# Side-chain replacements in a minibinder against nucleoside 2-deoxyribosyltransferase

The binder covers a mostly helical surface of nucleoside 2-deoxyribosyltransferase, where methionine, alanine, leucine and phenylalanine side chains lie among polar and charged neighbors. All structures and binding effects described here are computed and would need to be confirmed by experiment.

Target sequence: MAKVYISGPMSGLPDYNRPAFNEEAQRLQAIGHVPLNPAILPDGLTQTEYMQLCMPMLMMAEHVIMLPGWERSAGAFAEHALAIKLGKPVILPVLHQVDEEAA

Starting binder, 94 residues: MSPEYRMFLSLMIAAQSSVPRLKRLFPKFSEDFLQRVAFELAFNSGADTPEEYEEALDDFIEEALREGPETPAEAMKVARRVAARRQAEAEAAQ

Backbone model:
Amino acid sequence: MAKVYISGPMSGLPDYNRPAFNEEAQRLQAIGHVPLNPAILPDGLTQTEYMQLCMPMLMMAEHVIMLPGWERSAGAFAEHALAIKLGKPVILPVLHQVDEEAA
Amino acid sequence: MSPEYRMFLSLMIAAQSSVPRLKRLFPKFSEDFLQRVAFELAFNSGADTPEEYEEALDDFIEEALREGPETPAEAMKVARRVAARRQAEAEAAQ
């Protein structure tokens, strides 16, 4: 059992990408982990406010999982940078390098 | 609060504060994209202080204005080049 922070793109995506965050959270719970899931936070926050509310979750996490597209997301990119500086294990998304027609 | 976390916060705040200036200089790019550029410079340039971040930002602005990138991908190439060059300089000074 581990506390796992879920990081990934939110702004500019349908429903702030909540389905992807919640799916990962459900997967983690099913295998006995504690998901620290930004998708539980309400609408109406600025990106700065959102990141400030998520920092404690990231700080208490034992692992950080990055969702696909994190490199292009300002918030997820910053969270990845923080995880690296703090020495937290980071799990990157599985790359489908042989499936070039997929989006 | 750890020194690493305080340094991260100072760089993040400096980068976030830069977005209005970047938007005035590069109005064709979205604020979300410009924030991503600022974080590239803050977190991949070897900067340890807001002042070092501002130096990286100034380098990016000068080179981007000179080169006139037409797309986000072109602008990000400039940002990555500036960050990588400054990172290498910071490592060499170590």

In the starting model, binder helix 1 rests Y5 and F8 against the region of target M55 and L82, M12 against target M51, and Q16 against target T48. Helix 2 lays Q35, R36, F39 and F43 along the target stretch from E71 to A81. Each variant is made from, and compared with, the best design so far, called the working design. All replacements are in the binder.

## R36D

Per the model, R36D probably impairs recognition of the target severely. The arginine hydrogen-bonds to the backbone of target E71 and lies against target A74 and F77, whereas the variant cannot be placed reliably. Aspartate is presumably too short, and lacks the donor groups, to keep that bond. R36 stays.

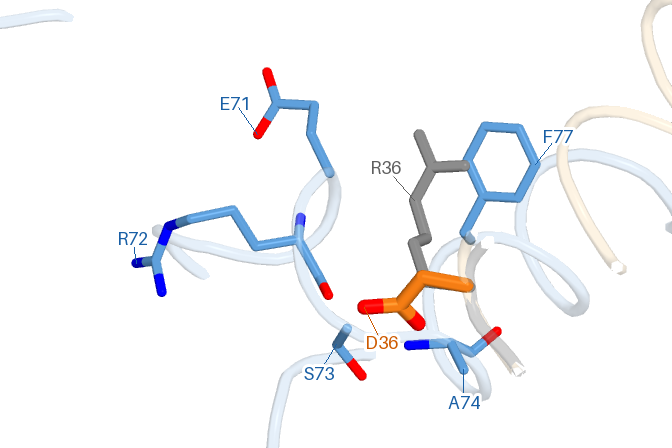
R36D, overlaid on the earlier pose near target E71, A74 and F77, with the old side chain gray, the new one orange and target residues blue. Here and below, any dashes link polar atoms that lie close in one sampled model; the text goes by what most predictions agree on, which may be fewer bonds.

## Q35M

Benchmarked against the working design, the Q35M variant ranks far lower for predicted binding. Glutamine on helix 2 touches target A74, and with methionine no dependable binding geometry emerges. That contact alone does not explain so large a loss. Q35 is kept.

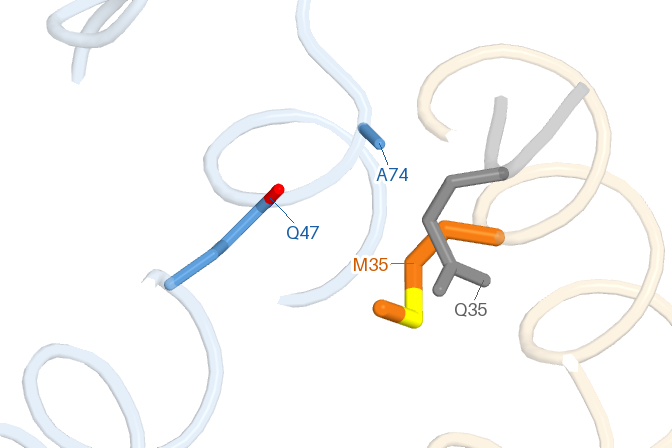
Q35M beside target Q47 and A74.

## Q16S and N44F

As a variant of the working design, Q16S with N44F is expected to be a much weaker binder. Q16 rests on target T48, loop residue N44 only grazes target F77, and the variant's placement is uncertain. Lost reach at 16 or added bulk at 44 could be responsible. Neither is adopted.

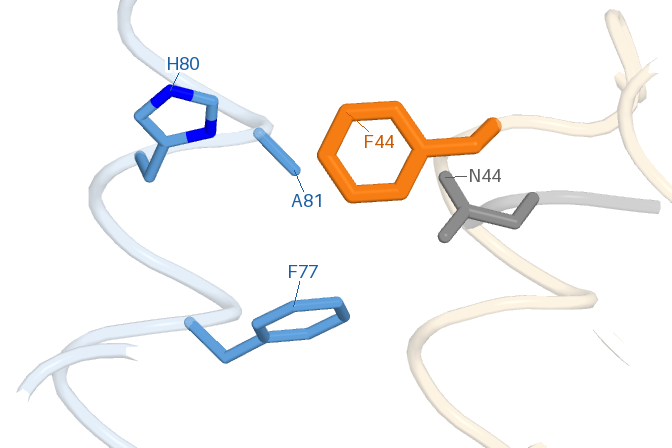
N44F near target F77, H80 and A81.

## E4S and F43Y

The E4S and F43Y variant shows much poorer predicted binding. E4 hardly reaches target K85 and L86, while F43 sits on target A78 and A81. No reliable complex is modelled afterward. Burying a hydroxyl against alanines could be costly, but the two replacements are not separated, and both are dropped.

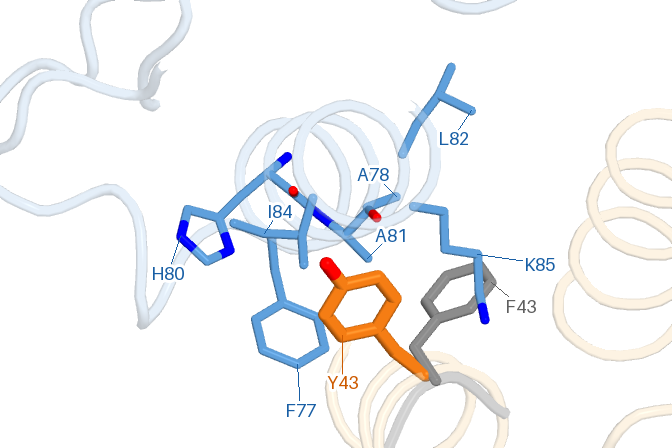
F43Y, overlaid on the earlier pose, among target A78, A81, L82 and K85.

## F8L

F8L, within helix 1, is predicted to favor binding to the target. Phenylalanine contacts target M55, A78 and L82; leucine gives up A78 but adds target M59, K85 and L86 as the binder shifts. Binder E4 now meets target M59, and binder Y5 gains target P56 and a hydrogen bond to the target Q52 backbone, although binder Y5, F39 and F43 each lose a contact. The smaller side chain appears to let the helix seat better. This variant becomes the working design.

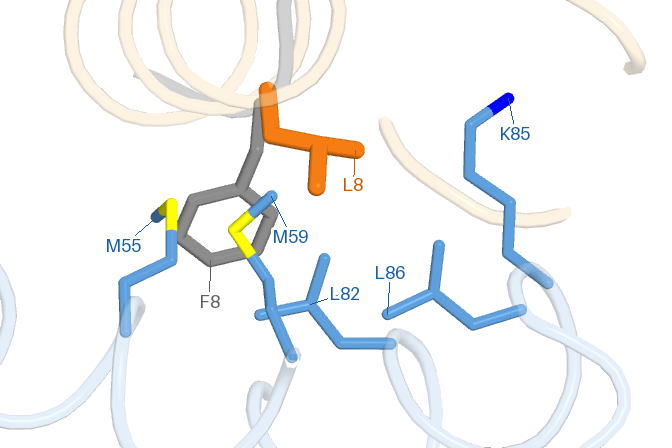
F8L, with the old binder overlaid on the new pose, among target M55, M59, L82, K85 and L86.

## D48M

In the D48M variant, modelled recognition of the target is far poorer than in the working design. The loop aspartate forms a salt bridge with target K85, while methionine finds no lasting partner. Binder M7 and A47 also lose target K85, and binder E40 loses target F77, suggesting a wider loosening. D48 remains.

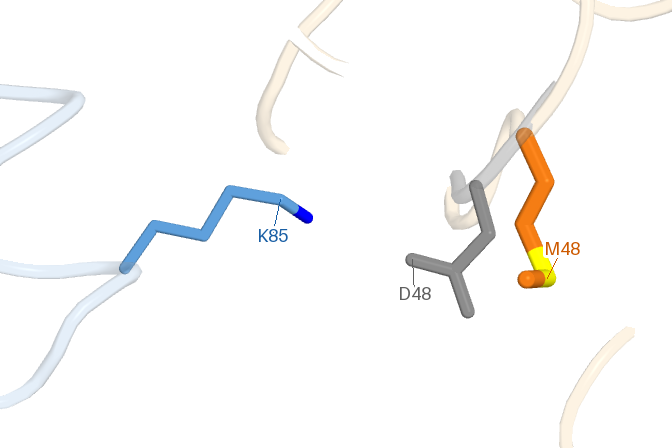
D48M beside target K85.

## E4K and L9Y

Per the model, E4K with L9Y probably causes a large loss of recognition. Position 4 trades target M59 for a hydrogen bond to the target K85 backbone, and position 9 moves from target Q52 to M55. Binder Y5 loses its hold on target Q52 and P56, which may outweigh the new contacts. The pair is discarded.

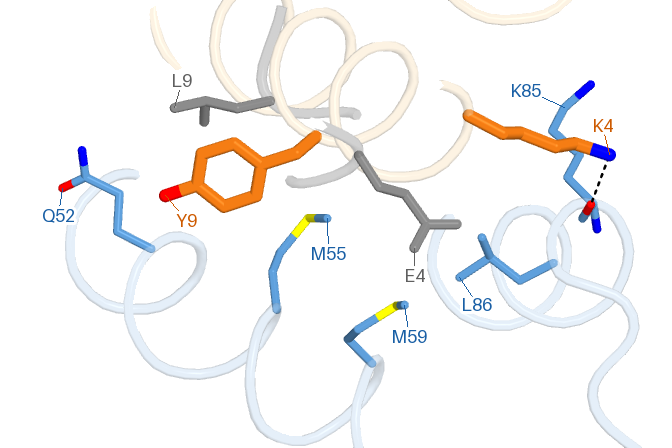
L9Y and E4K with target Q52, M55, M59 and K85.

## L8E and F39Y

Against the working design, the L8E and F39Y variant ranks far lower for computed binding. E8 gains a salt bridge with target K85 but loses target M59 and L86, while Y39 keeps the phenylalanine's partners, target M51, A74 and A78. A charge in the nonpolar patch is a plausible cause, though F39Y may contribute. Neither is kept.

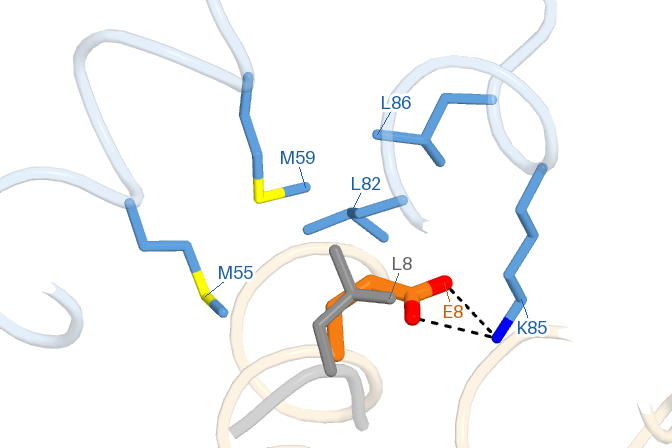
L8E among target M55, M59, L82, K85 and L86.

## D32L and R36L

With D32L and R36L, the design is predicted to be a far weaker binder. D32 only brushes target R72 and A74, but R36 hydrogen-bonds to the backbones of target E71 and R72. The variant has no trustworthy placement. Leucine cannot make those bonds, which fits the R36D result, although D32L may add to the loss. Both are set aside.

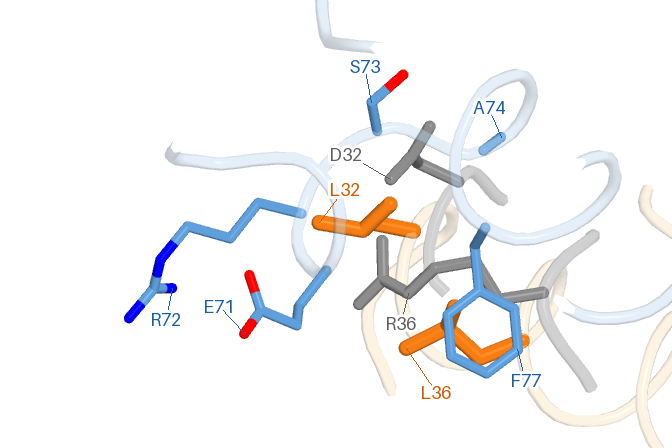
R36L and D32L near target E71, R72, A74 and F77.

## L11E

The L11E variant shows poorer modelled binding. Either side chain on helix 1 merely skims target K85, so glutamate gains no salt bridge. Binder M7 loses its contact with that lysine, which may account for the decline. L11 is retained.

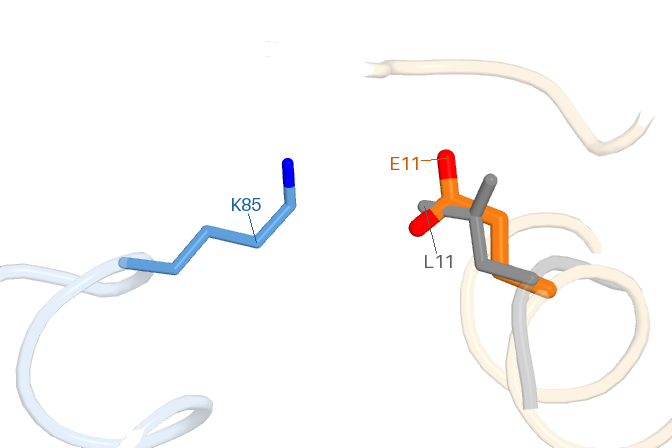
L11E beside target K85.

## Y5I

Y5I, within helix 1, is computed to disfavor binding strongly. Tyrosine lies across target M55, P56 and M59 and hydrogen-bonds to the target Q52 backbone. With isoleucine the binder's position is uncertain, probably because the shorter side chain offers neither ring nor hydroxyl. Y5 stays.

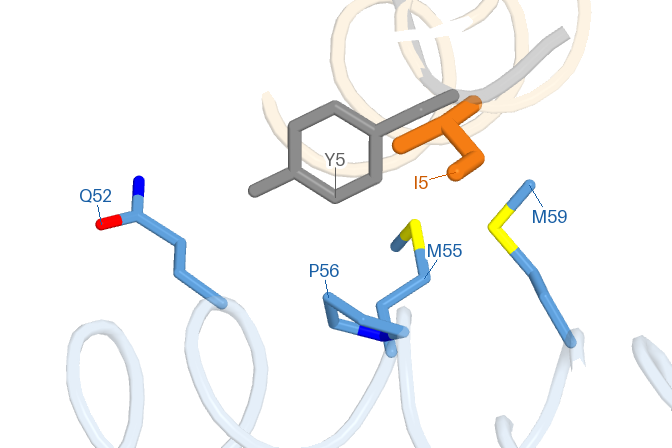
Y5I, overlaid on the earlier pose, with target Q52, M55, P56 and M59.

## F43M

In the F43M variant, predicted recognition is far poorer than in the working design. The ring presses against target A81, L82 and K85, and methionine yields no convincing complex. Hydrophobicity alone seems insufficient here, with a rigid, flat shape also mattering. F43 is kept.

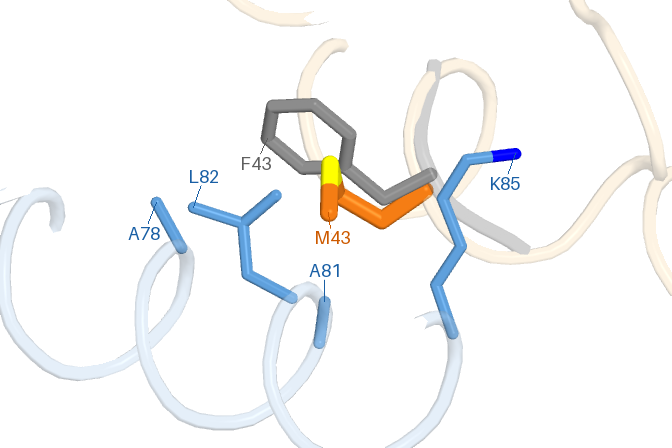
F43M, overlaid on the earlier pose, with target A78, A81, L82 and K85.

## L9M and D32N

Per the model, L9M with D32N probably enhances recognition of the target. M9 keeps target Q52 and adds target M55, which binder M12 relinquishes. Where D32 made only glancing contact, N32 hydrogen-bonds to the target R72 backbone, plausibly because its amide can act as a donor. Either replacement may help, and both enter the working design.

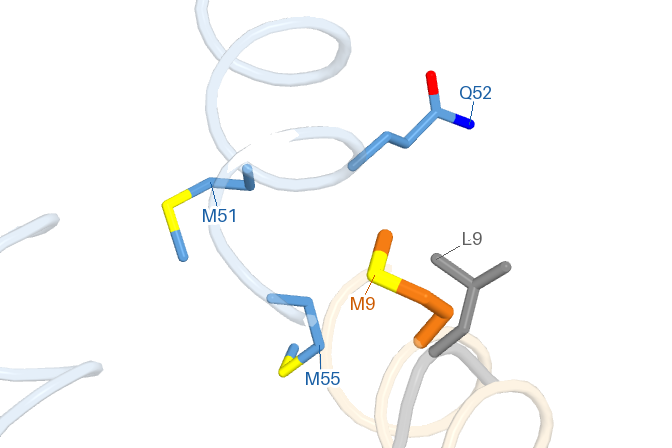
L9M beside target M51, Q52 and M55.

## N32A

Benchmarked against the working design, the N32A variant ranks far lower for predicted binding. Alanine loses the bond to target R72 and scarcely reaches target A74. This supports a role for the asparagine amide, without establishing what L9M contributes. N32 remains.

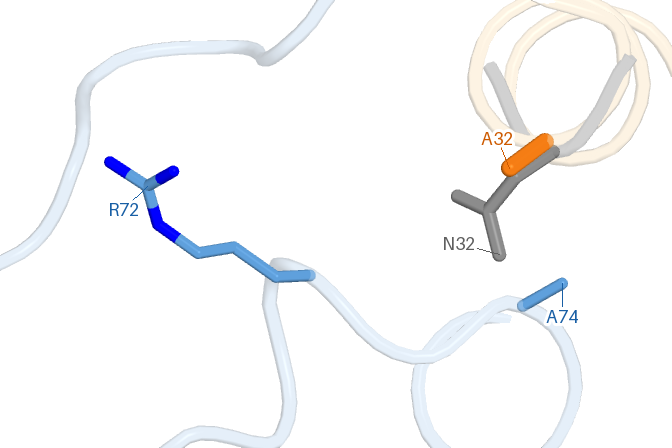
N32A near target R72 and A74.

## M12F and E40V

As a variant of the working design, M12F with E40V is a stronger predicted binder. F12 retains target M51 and adds target Q47. V40 touches target F77 as glutamate does, but brings no charge to the ring. Binder N44 gains packing and a hydrogen bond with target A81, while binder R36 no longer rests on target R72. Better nonpolar coverage from either replacement could explain the gain, and both are carried forward.

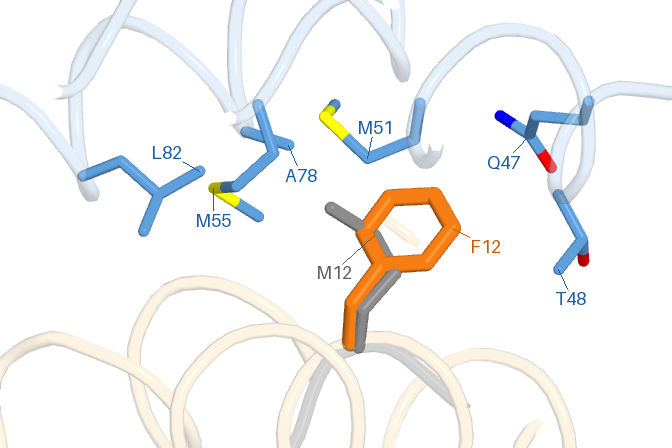
M12F among target Q47, T48, M51 and M55.

## Q35E and F39E

The Q35E and F39E variant shows essentially unchanged predicted binding. E35 keeps target A74 and adds a hydrogen bond to target Q47. E39 leaves target A74 but stays on target A78 and bonds to its backbone, while binder Q16 loses its bond to target T48. Gains and losses may cancel, and the working design stands.

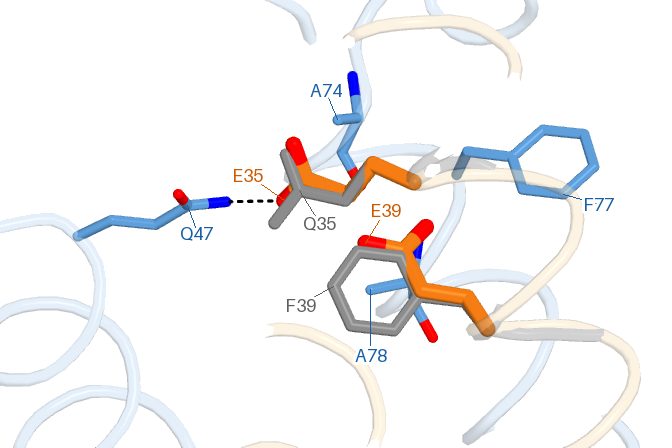
F39E and Q35E with target Q47, A74, F77 and A78.

## M7Y and I13T

M7Y and I13T, within helix 1, have a roughly neutral influence on computed binding. Tyrosine takes over methionine's contact with target K85, and threonine largely withdraws from target T48. The salt bridge between binder D48 and target K85 also disappears, so its loss alone may not explain the D48M result. Neither replacement is adopted.

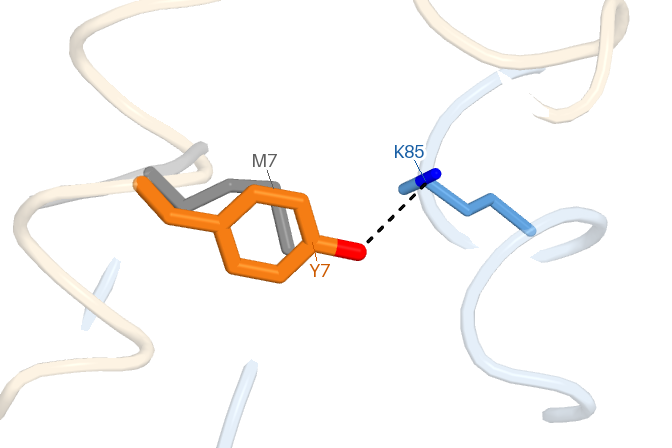
M7Y beside target K85.

## S2W and F39E

In the S2W and F39E variant, modelled recognition about equals that of the working design. Loop residue S2 grazes target M59, and tryptophan makes no persistent contact. E39 again exchanges target A74 for a bond to the target A78 backbone. Binder M1 reaches target M59 and binder F12 reaches target A78, perhaps offsetting the missing ring. The working design is unchanged.

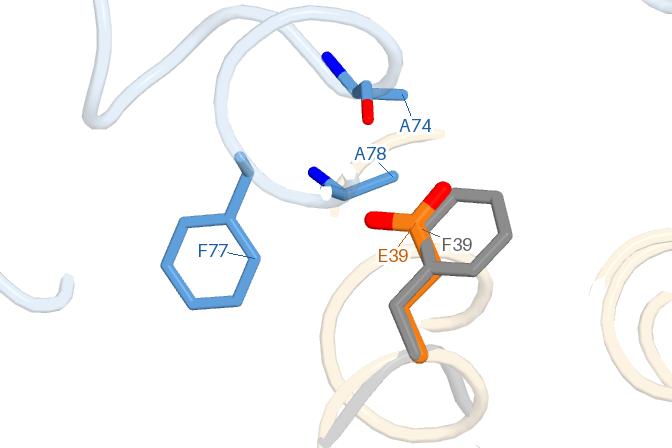
F39E beside target A74, F77 and A78.

## The resulting design

The best design overall carries F8L, L9M, M12F, D32N and E40V. It ranks far above the start for predicted binding, and its interface is modelled with confidence.

Final sequence: MSPEYRMLMSLFIAAQSSVPRLKRLFPKFSENFLQRVAFVLAFNSGADTPEEYEEALDDFIEEALREGPETPAEAMKVARRVAARRQAEAEAAQ

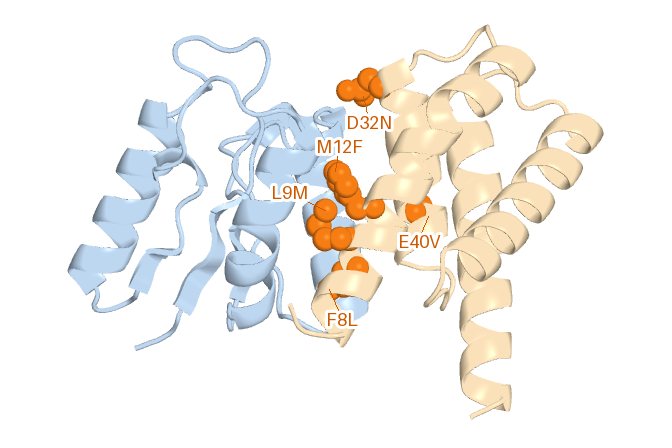
The final complex, with the target pale blue, the binder pale orange and side chains that differ from the start as orange spheres.

## What this target wants from a binder

On binder helix 1, the predictions favor tyrosine at 5 and leucine at 8, which together cover target M55, P56, M59, L82 and L86, with the tyrosine also bonding to the target Q52 backbone. Methionine at 9 and phenylalanine at 12 continue this face toward target M51, though each is favored only as part of a pair.

On helix 2, they favor hydrogen-bond donors, asparagine at 32 and arginine at 36, for the backbone of target R72 and E71. They also favor phenylalanine at 43 against target A81 and L82, and aspartate at loop position 48 near target K85. Valine at 40 suits target F77, at least alongside F12. Positions 2, 7, 13 and 39 appear more permissive in the combinations tried, and 35 accepts glutamate alongside E39.

The predictions argue against removing the donors at binder positions 32 and 36, giving up the rings at 5 and 43, and placing methionine at 35 or 48. Glutamate at 11, and possibly at 8, is also unfavorable despite the nearby target K85: an opposite charge within reach does not ensure better predicted binding.